Side-chain changes in a nanobody designed against FeoA

The target is the bacterial iron transport protein FeoA: MNTIDLTKLEEGESGVVVEIHGGHGLIRRLESLGIRVGKKVTKVSSQLMRGPVTVRVGNSHVAIGFGMAKKIFVEIKK

The starting binder is a nanobody (VHH): QVQLQESGGGLVQPGGSLRLSCAASGFTFKILRSSWVRQAPGEGREWVSSIREDDGSTYYADSVKGRFTIARDNVKNTLYLLMDSLKSDDTAVYYCAKFVWDDSRGEPILYWGQGTQVTVSS

A model of the two together, with the target as the first chain:
């Protein structure tokens, strides 16, 4: 079992959101983007620097700021 | 078939205590993580607490740390949330969630219970 924050997800790798470390404001913002506990997310592309993290959620691509992405924890296989 | 059943919710006054239970059955794969997630009226689902099933490590949201305790009974296959010093902000439906890996699908599966209502009011 391997739990990592969203900034650590590798390109093409998928995980399921298991924890969001923040208050109702953060949760509301993420849910408006389709991101919630239980949702599968897939890293679309690698960023060379600490820029926004872009993931696929369902049929949509979502860019998430680095600071917010550090608060989203996903479960991955290895 | 997989089933998760929560119980133990109810109406309680501020400062009160409750113990929630989640009975699990029908799992054919090893459960790797168990969590409590709550949803207040008009809000999204807020992660509350988790326990890693491999080593028993526990994790808590800042909003509940020091007041809530996650525990398990592996003999009864039951997950607990012991809630003390309850506040009105704790009013929500509390869901049990369990994570497994299905190796044949190559992806995680998260199972949810039906939820139990906790209401904290004076």
């Amino acid at each position: 079992m391997n739990t990592i924050d969203l900034t650590k997800l590798e390109e093409g790798e998928s995980g399921v959101v298991v924890e969001i470390h923040g208050g109702h404001g953060l949760i509301r913002r993420l849910e408006s983007l389709g991101i919630r506990v239980g949702k599968k997310v897939t890293k679309v592309s690698s960023q060379l620097m600490r820029g926004p993290v872009t993931v696929r959620v369902g049929n949509s691509h979502v860019a998430i700021g680095f600071g917010m992405a550090k608060k989203i924890f996903v479960e991955i296989k290895k | 078939q997989v089933q998760l059943q929560e119980s133990g919710g109810g109406l309680v006054q501020p400062g009160g205590s409750l113990r929630l239970s989640c009975a699990a059955s029908g799992f054919t794969f090893k459960i790797l993580r168990s969590s409590w997630v709550r949803q207040a009226p008009g809000e999204g689902r807020e992660w509350v607490s988790s326990i890693r099933e491999d080593d028993g490590s526990t994790y808590y949201a800042d909003s509940v740390k020091g007041r809530f305790t996650i525990a398990r009974d592996n003999v009864k296959n039951t997950l607990y949330l012991l809630m003390d010093s309850l506040k009105s902000d704790d009013t929500a439906v509390y869901y049990c969630a369990k994570f497994v890996w299905d190796d044949s699908r190559g992806e995680p599966i998260l199972y949810w219970g039906q939820g139990t209502q906790v209401t904290v009011s004076s």

Residues are numbered sequentially along each chain, without an antibody numbering scheme. Every structure and every change in binding described here is a computed prediction, not a measurement.

The site spans several FeoA strands, nearby loops and a helix. On the strands, binder R33 forms salt bridges with target E19 and E75, and binder S50 hydrogen bonds to the same E19. The nanobody's CDR3 loop reaches target V16, K40, I76 and K77. Its framework also takes part: E43, R45 and E46 meet the target helix at H24, I27, R28 and E31, W47 rests on target E19 and H21, and W112 on target V37. Each candidate is made from the best design so far, the incumbent, and compared with it.

The first candidate carries S50Q, in CDR2, and scores far below the starting design. Serine offers target E19 a hydroxyl close to the binder's backbone. Glutamine can also donate a hydrogen bond, but from farther out, so it may overshoot the carboxylate. The candidate cannot be placed reliably on FeoA, which leaves its contacts unknown.

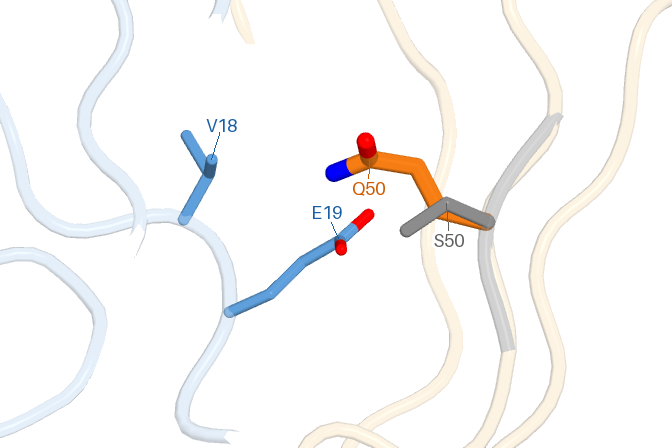
S50Q near target V18 and E19, overlaid on the incumbent's pose, with the old side chain gray, the new one orange and target residues blue. In every panel, a dashed line is a polar contact in that particular model; the text counts only contacts that most of the models share.

With R33Y in CDR1 and Y59F in CDR2, predicted binding is much weaker. Besides its two salt bridges, R33 hydrogen bonds to target T3 and lies against V18, whereas Y59 only grazes target E19. Losing the positive charge is the likelier cause, but the changes come together and yield no dependable model of the complex.

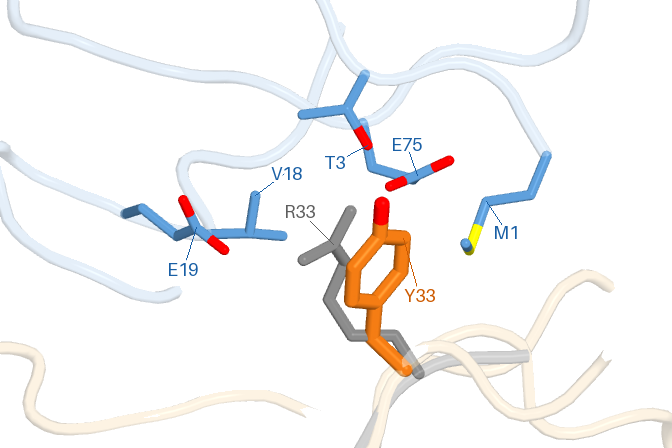
R33Y in the incumbent's pose, with target M1, T3, V18, E19 and E75.

Pairing S50N with W101E in CDR3 greatly reduces predicted binding. The serine bonded to target E19 is replaced, as is the tryptophan resting on target I76 and K77. Glutamate might in principle pair with that lysine, but it lacks the ring's broad nonpolar surface. No clear pose emerges, and either change could be responsible.

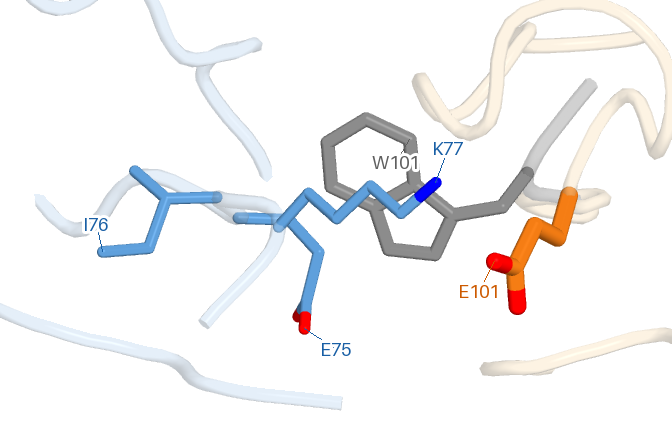
W101E in the incumbent's pose, beside target E75, I76 and K77.

L32T, in CDR1, is superior by the score. Leucine and the smaller, more polar threonine both sit against target M1, so the local contacts do not explain the gain. Elsewhere, binder L110 picks up a contact with target V37, which may reflect a small adjustment across the interface. This candidate becomes the incumbent.

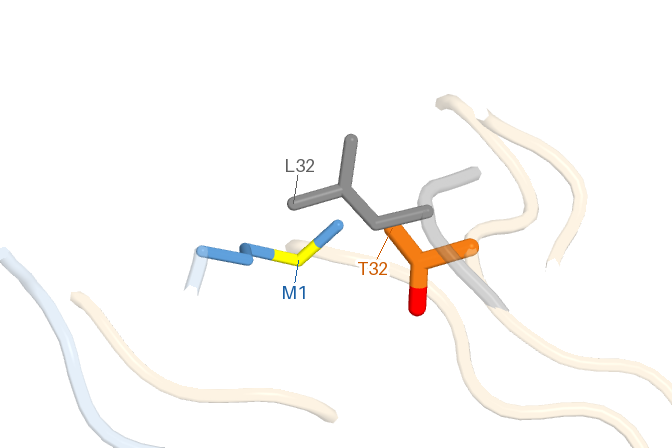
L32T next to target M1.

F99R, in CDR3, scores far below the new incumbent. Phenylalanine covers target V18 and V37, a nonpolar surface ill suited to a charged group. The arginine is modelled in a different binding pose, where it forms salt bridges with target E10 and E13 and a hydrogen bond to the backbone of K77. New polar contacts can look attractive in isolation, but these come at the expense of the original arrangement.

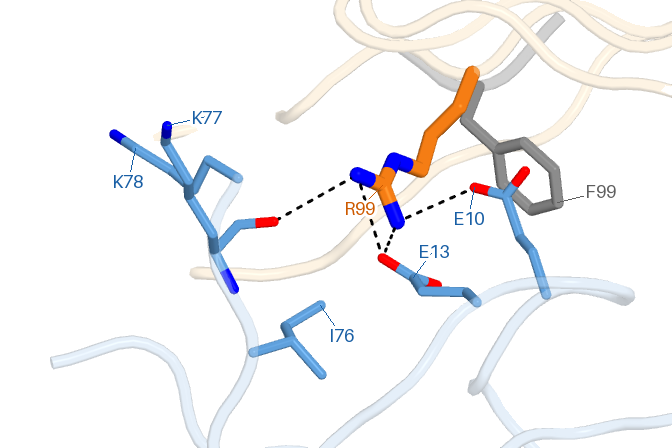
F99R with target E10, E13, I76, K77 and K78, the incumbent overlaid on the new pose.

A candidate combining S50P and F99S is far inferior by the score. Proline has no hydroxyl to give target E19, and serine at 99 has little surface to lay on the target valines. The nanobody docks differently, with its P50 against target V37 and its S99 just brushing target E19. Since two contact points are altered at once, their costs cannot be separated.

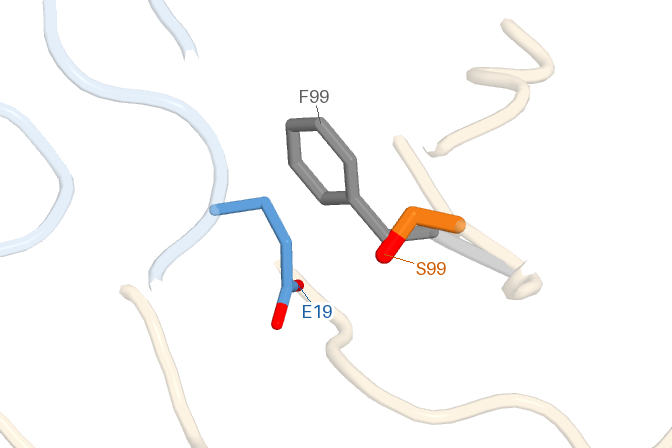
F99S near target E19, the incumbent overlaid on the new pose.

Predicted binding is also much weaker for F99Y. Tyrosine keeps the ring that meets target V18 and V37 and adds only a hydroxyl, yet the complex can no longer be modelled with confidence. A plausible reading is that the hydroxyl finds neither room nor a hydrogen bonding partner there. The incumbent keeps F99.

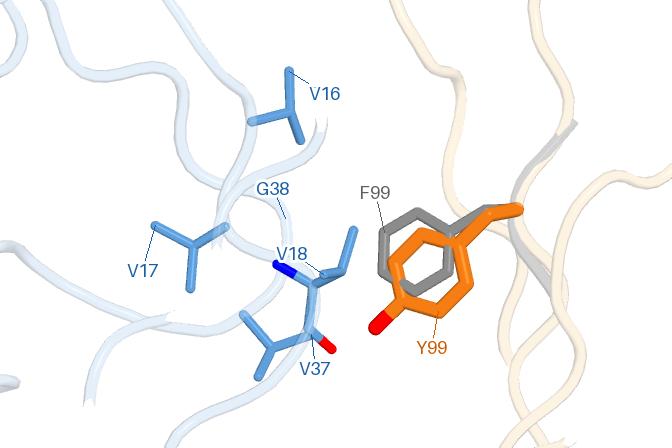
F99Y in the incumbent's pose, among target V16, V17, V18, V37 and G38.

G106Q and P108F, both in CDR3, together improve predicted binding. Proline at 108 contacts target V16 and E75, and the larger phenylalanine keeps both while extending to M1 and I76. Glycine at 106 skims target K77, while glutamine has no consistent partner. Binder R52 also gains a hydrogen bond to the backbone of target M1, and binder F99 gains contact with target V16, although the salt bridge from binder E107 to target K40 is lost. The wider reach of F108 is a plausible explanation, but neither change is tested alone. Both are carried forward with T32.

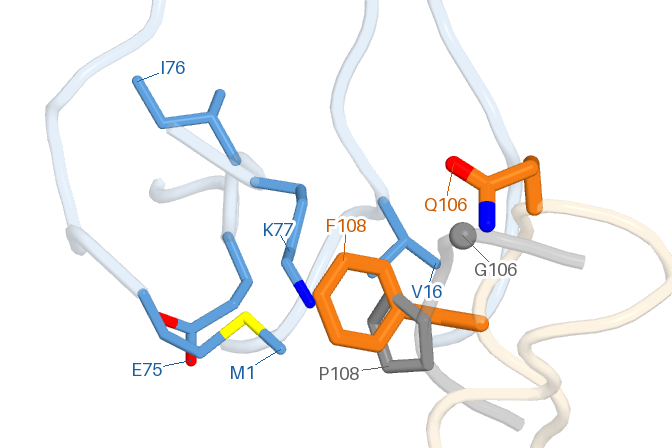
P108F and G106Q with target M1, V16, E75, I76 and K77.

Made alone on this incumbent, R33Y sharply reduces predicted binding. Arginine suits its surroundings in two ways: its hydrocarbon stem can lie on target V18, while its charged tip engages T3, E19 and E75. Neutral tyrosine cannot form the salt bridges, and no reliable pose is found. Here the substitution is damaging without any contribution from Y59F.

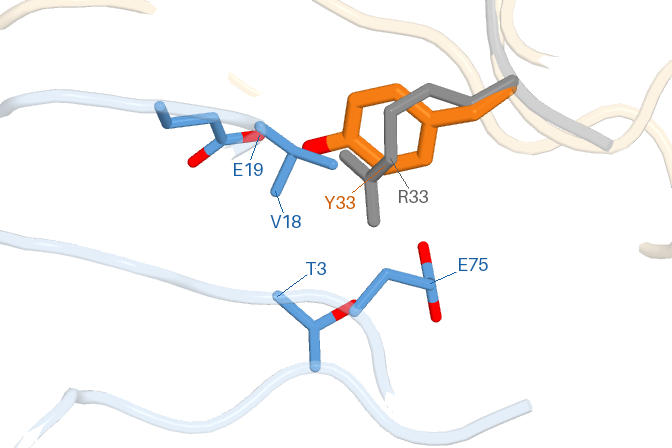
R33Y in the incumbent's pose, with target T3, V18, E19 and E75.

The next candidate, R52G in CDR2 with L110H in CDR3, scores far below the incumbent. Glycine gives up the hydrogen bond to the backbone of target M1, and histidine hardly reaches target V37, where leucine rests. The pose shifts, bringing binder R33 and S35 into new contacts with target E19, and binder Y59 onto target H21. Meanwhile the salt bridges to target E75 and R28 and the backbone hydrogen bond with target E31 disappear, so the disturbance extends well beyond the two changed positions.

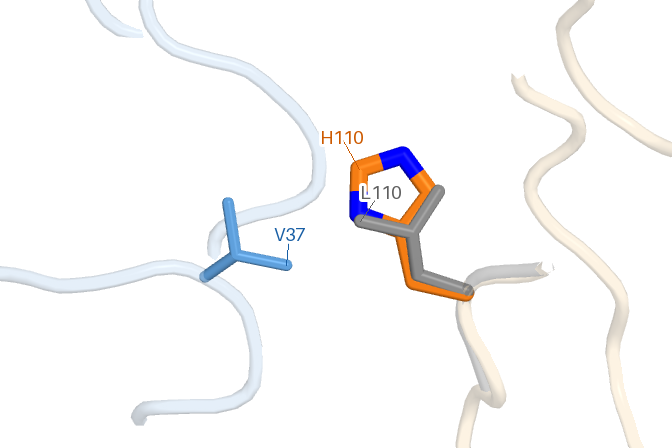
L110H beside target V37, the incumbent overlaid on the new pose.

F108G with L110I is far inferior by the score. Glycine removes the ring that spans target M1, V16, E75 and I76, and may loosen CDR3. Isoleucine is as nonpolar as the leucine on target V37, but branches nearer the backbone. Losing the ring is chemically the more drastic step, although with two changes and an uncertain pose its share is unknown.

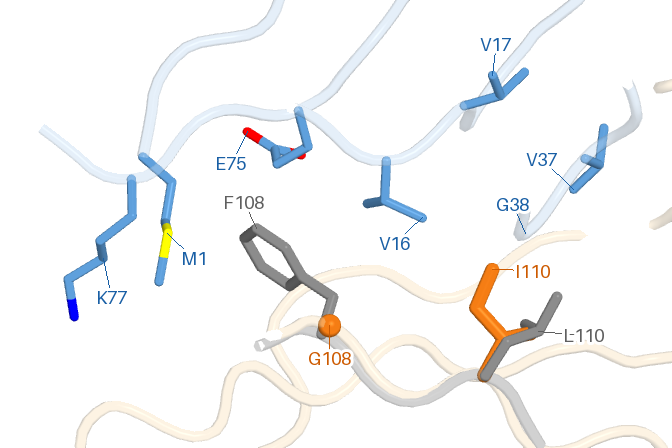
F108G and L110I in the incumbent's pose, with target M1, V16, V17, V37, G38, E75 and K77.

For S50R, predicted binding is greatly reduced. Arginine does turn the serine's hydrogen bond with target E19 into a salt bridge. However, the nanobody shifts, its R52 loses the bond to target M1, and its F99 leaves target V16. Making room for the long side chain appears to cost more than the charge pair returns.

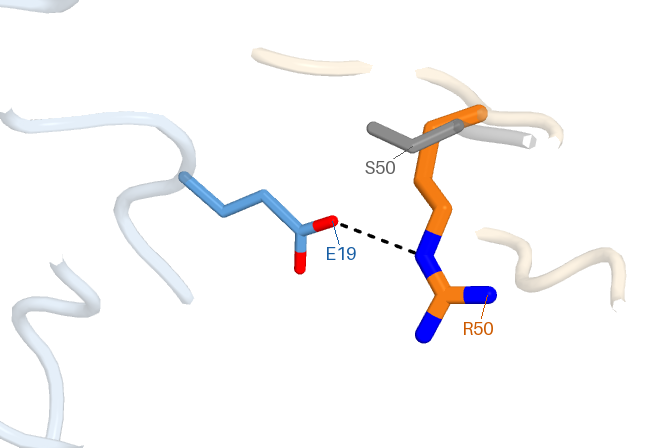
S50R beside target E19.

When S50R is combined with W101Y, the candidate again scores far below the incumbent. W101 at this stage lies on target M1 and K77, and tyrosine offers them a smaller aromatic surface. The placement is too uncertain to show new contacts, but the second change evidently does not make up for replacing the serine at target E19.

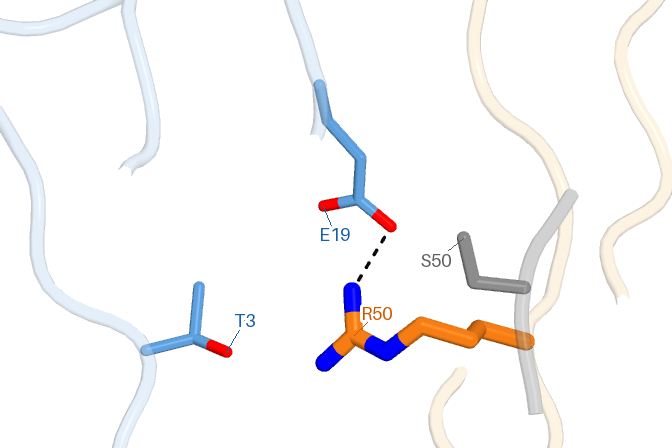
S50R with target T3 and E19.

R33S together with F108P gives much weaker predicted binding. The nanobody adopts another pose, in which S33 hydrogen bonds to target E19 but reproduces none of the arginine's wider network. The restored proline meets target F73 instead of the patch around V16. Both losses may contribute.

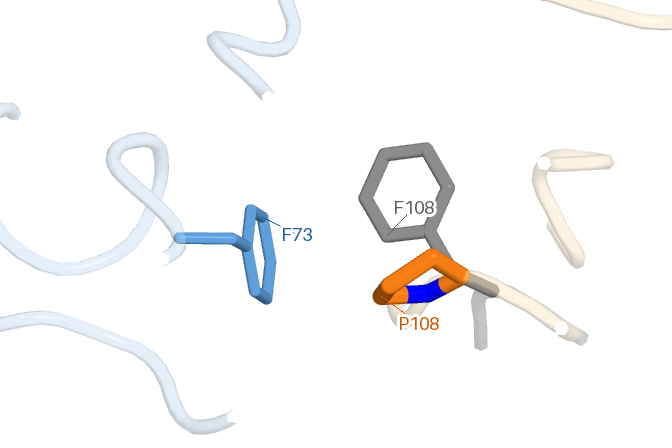
F108P near target F73, the incumbent overlaid on the new pose.

The single change R33K is far inferior by the score. Lysine preserves the positive charge, yet gives no trustworthy pose. Arginine's flat guanidinium group spreads hydrogen bond donors in several directions, which probably lets it hold target T3, E19 and E75 at once in a way that lysine's single amino group cannot.

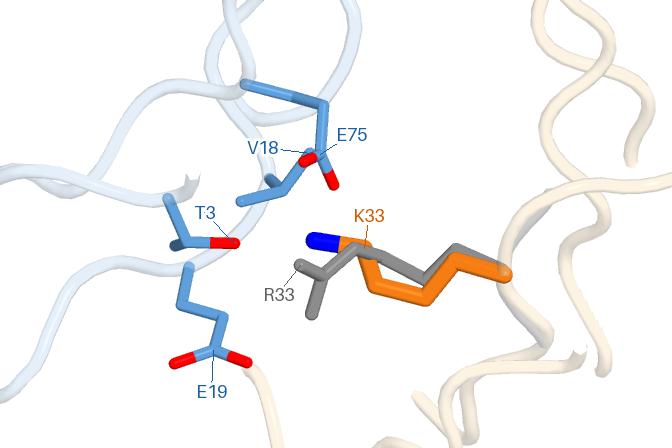
R33K in the incumbent's pose, with target T3, V18, E19 and E75.

With T32F, predicted binding is stronger. In the incumbent, threonine now makes only marginal contact with target M1, whereas phenylalanine lies against both M1 and E75. The ring may help by covering more of a patch that binder F108 also contacts. Size alone is not the rule, since threonine scores above the larger leucine in the starting background, so shape and neighbors probably matter. F32 is carried forward.

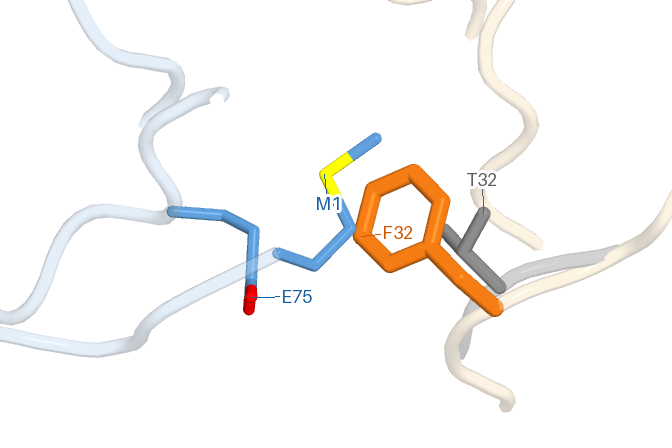
T32F with target M1 and E75.

Introducing F32L and F99I greatly reduces predicted binding. Leucine at 32 keeps target M1 but loses E75, and isoleucine at 99 only brushes target V16, V18 and E75, where phenylalanine sits against both valines. Binder F108 gains target K77, while binder W101 loses target M1. Both replacements are hydrophobic, which suggests that the reach or flatness of a ring matters in at least one of these positions.

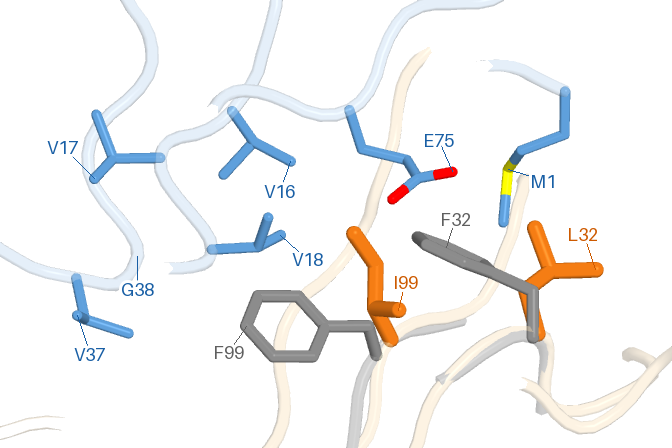
F99I and F32L with target M1, V16, V17, V18, V37, G38 and E75.

On its own, S50N scores far below the incumbent. Asparagine is polar and only modestly larger than the serine bonded to target E19, but the candidate has no well-defined pose. Taken with glutamine and arginine, this suggests that the position has little room for anything beyond a short hydrogen bond donor.

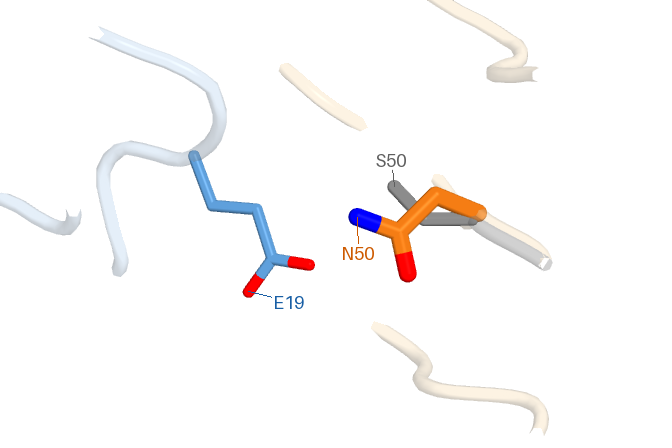
S50N in the incumbent's pose, beside target E19.

The best design overall is the T32F candidate, which differs from the start by L32F, G106Q and P108F. It scores far above the starting design, and its interface is predicted with confidence.

Its sequence is: QVQLQESGGGLVQPGGSLRLSCAASGFTFKIFRSSWVRQAPGEGREWVSSIREDDGSTYYADSVKGRFTIARDNVKNTLYLLMDSLKSDDTAVYYCAKFVWDDSRQEFILYWGQGTQVTVSS

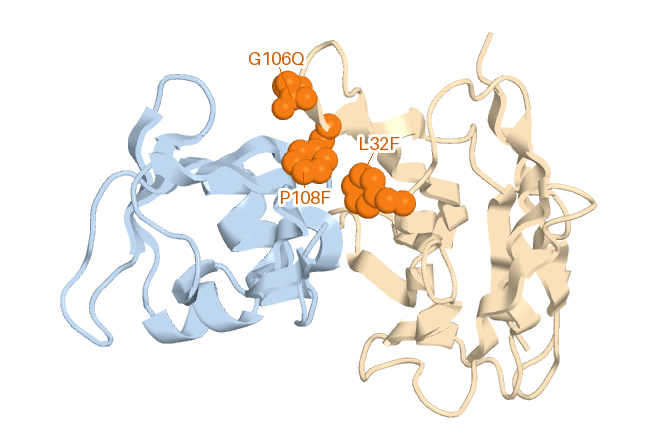
The final complex, with FeoA pale blue, the nanobody pale orange and the side chains that differ from the start as orange spheres.

Against this face of FeoA, the predictions favor a precise polar center with aromatic packing around it. The center needs arginine at binder position 33, reaching target T3, V18, E19 and E75, and serine at binder position 50, bonded to target E19. Phenylalanine is favored at binder position 99, over target V16 and V18, and at 32, against target M1 and E75. The best design also has phenylalanine at 108, across target M1, V16, E75 and I76, though its benefit is seen only together with Q106. Binder W101 on target M1 and K77 and the framework contacts with the target helix, H21 and V37 complete the interface, but none is tested in isolation.

The predictions argue against lysine or tyrosine at binder position 33, longer side chains at 50, and a charge or hydroxyl at 99, however conservative some of these changes look. They also disfavor new salt bridges that come with a displaced nanobody. They favor extending the packing around target M1 and E75 while R33, S50 and F99 stay in place.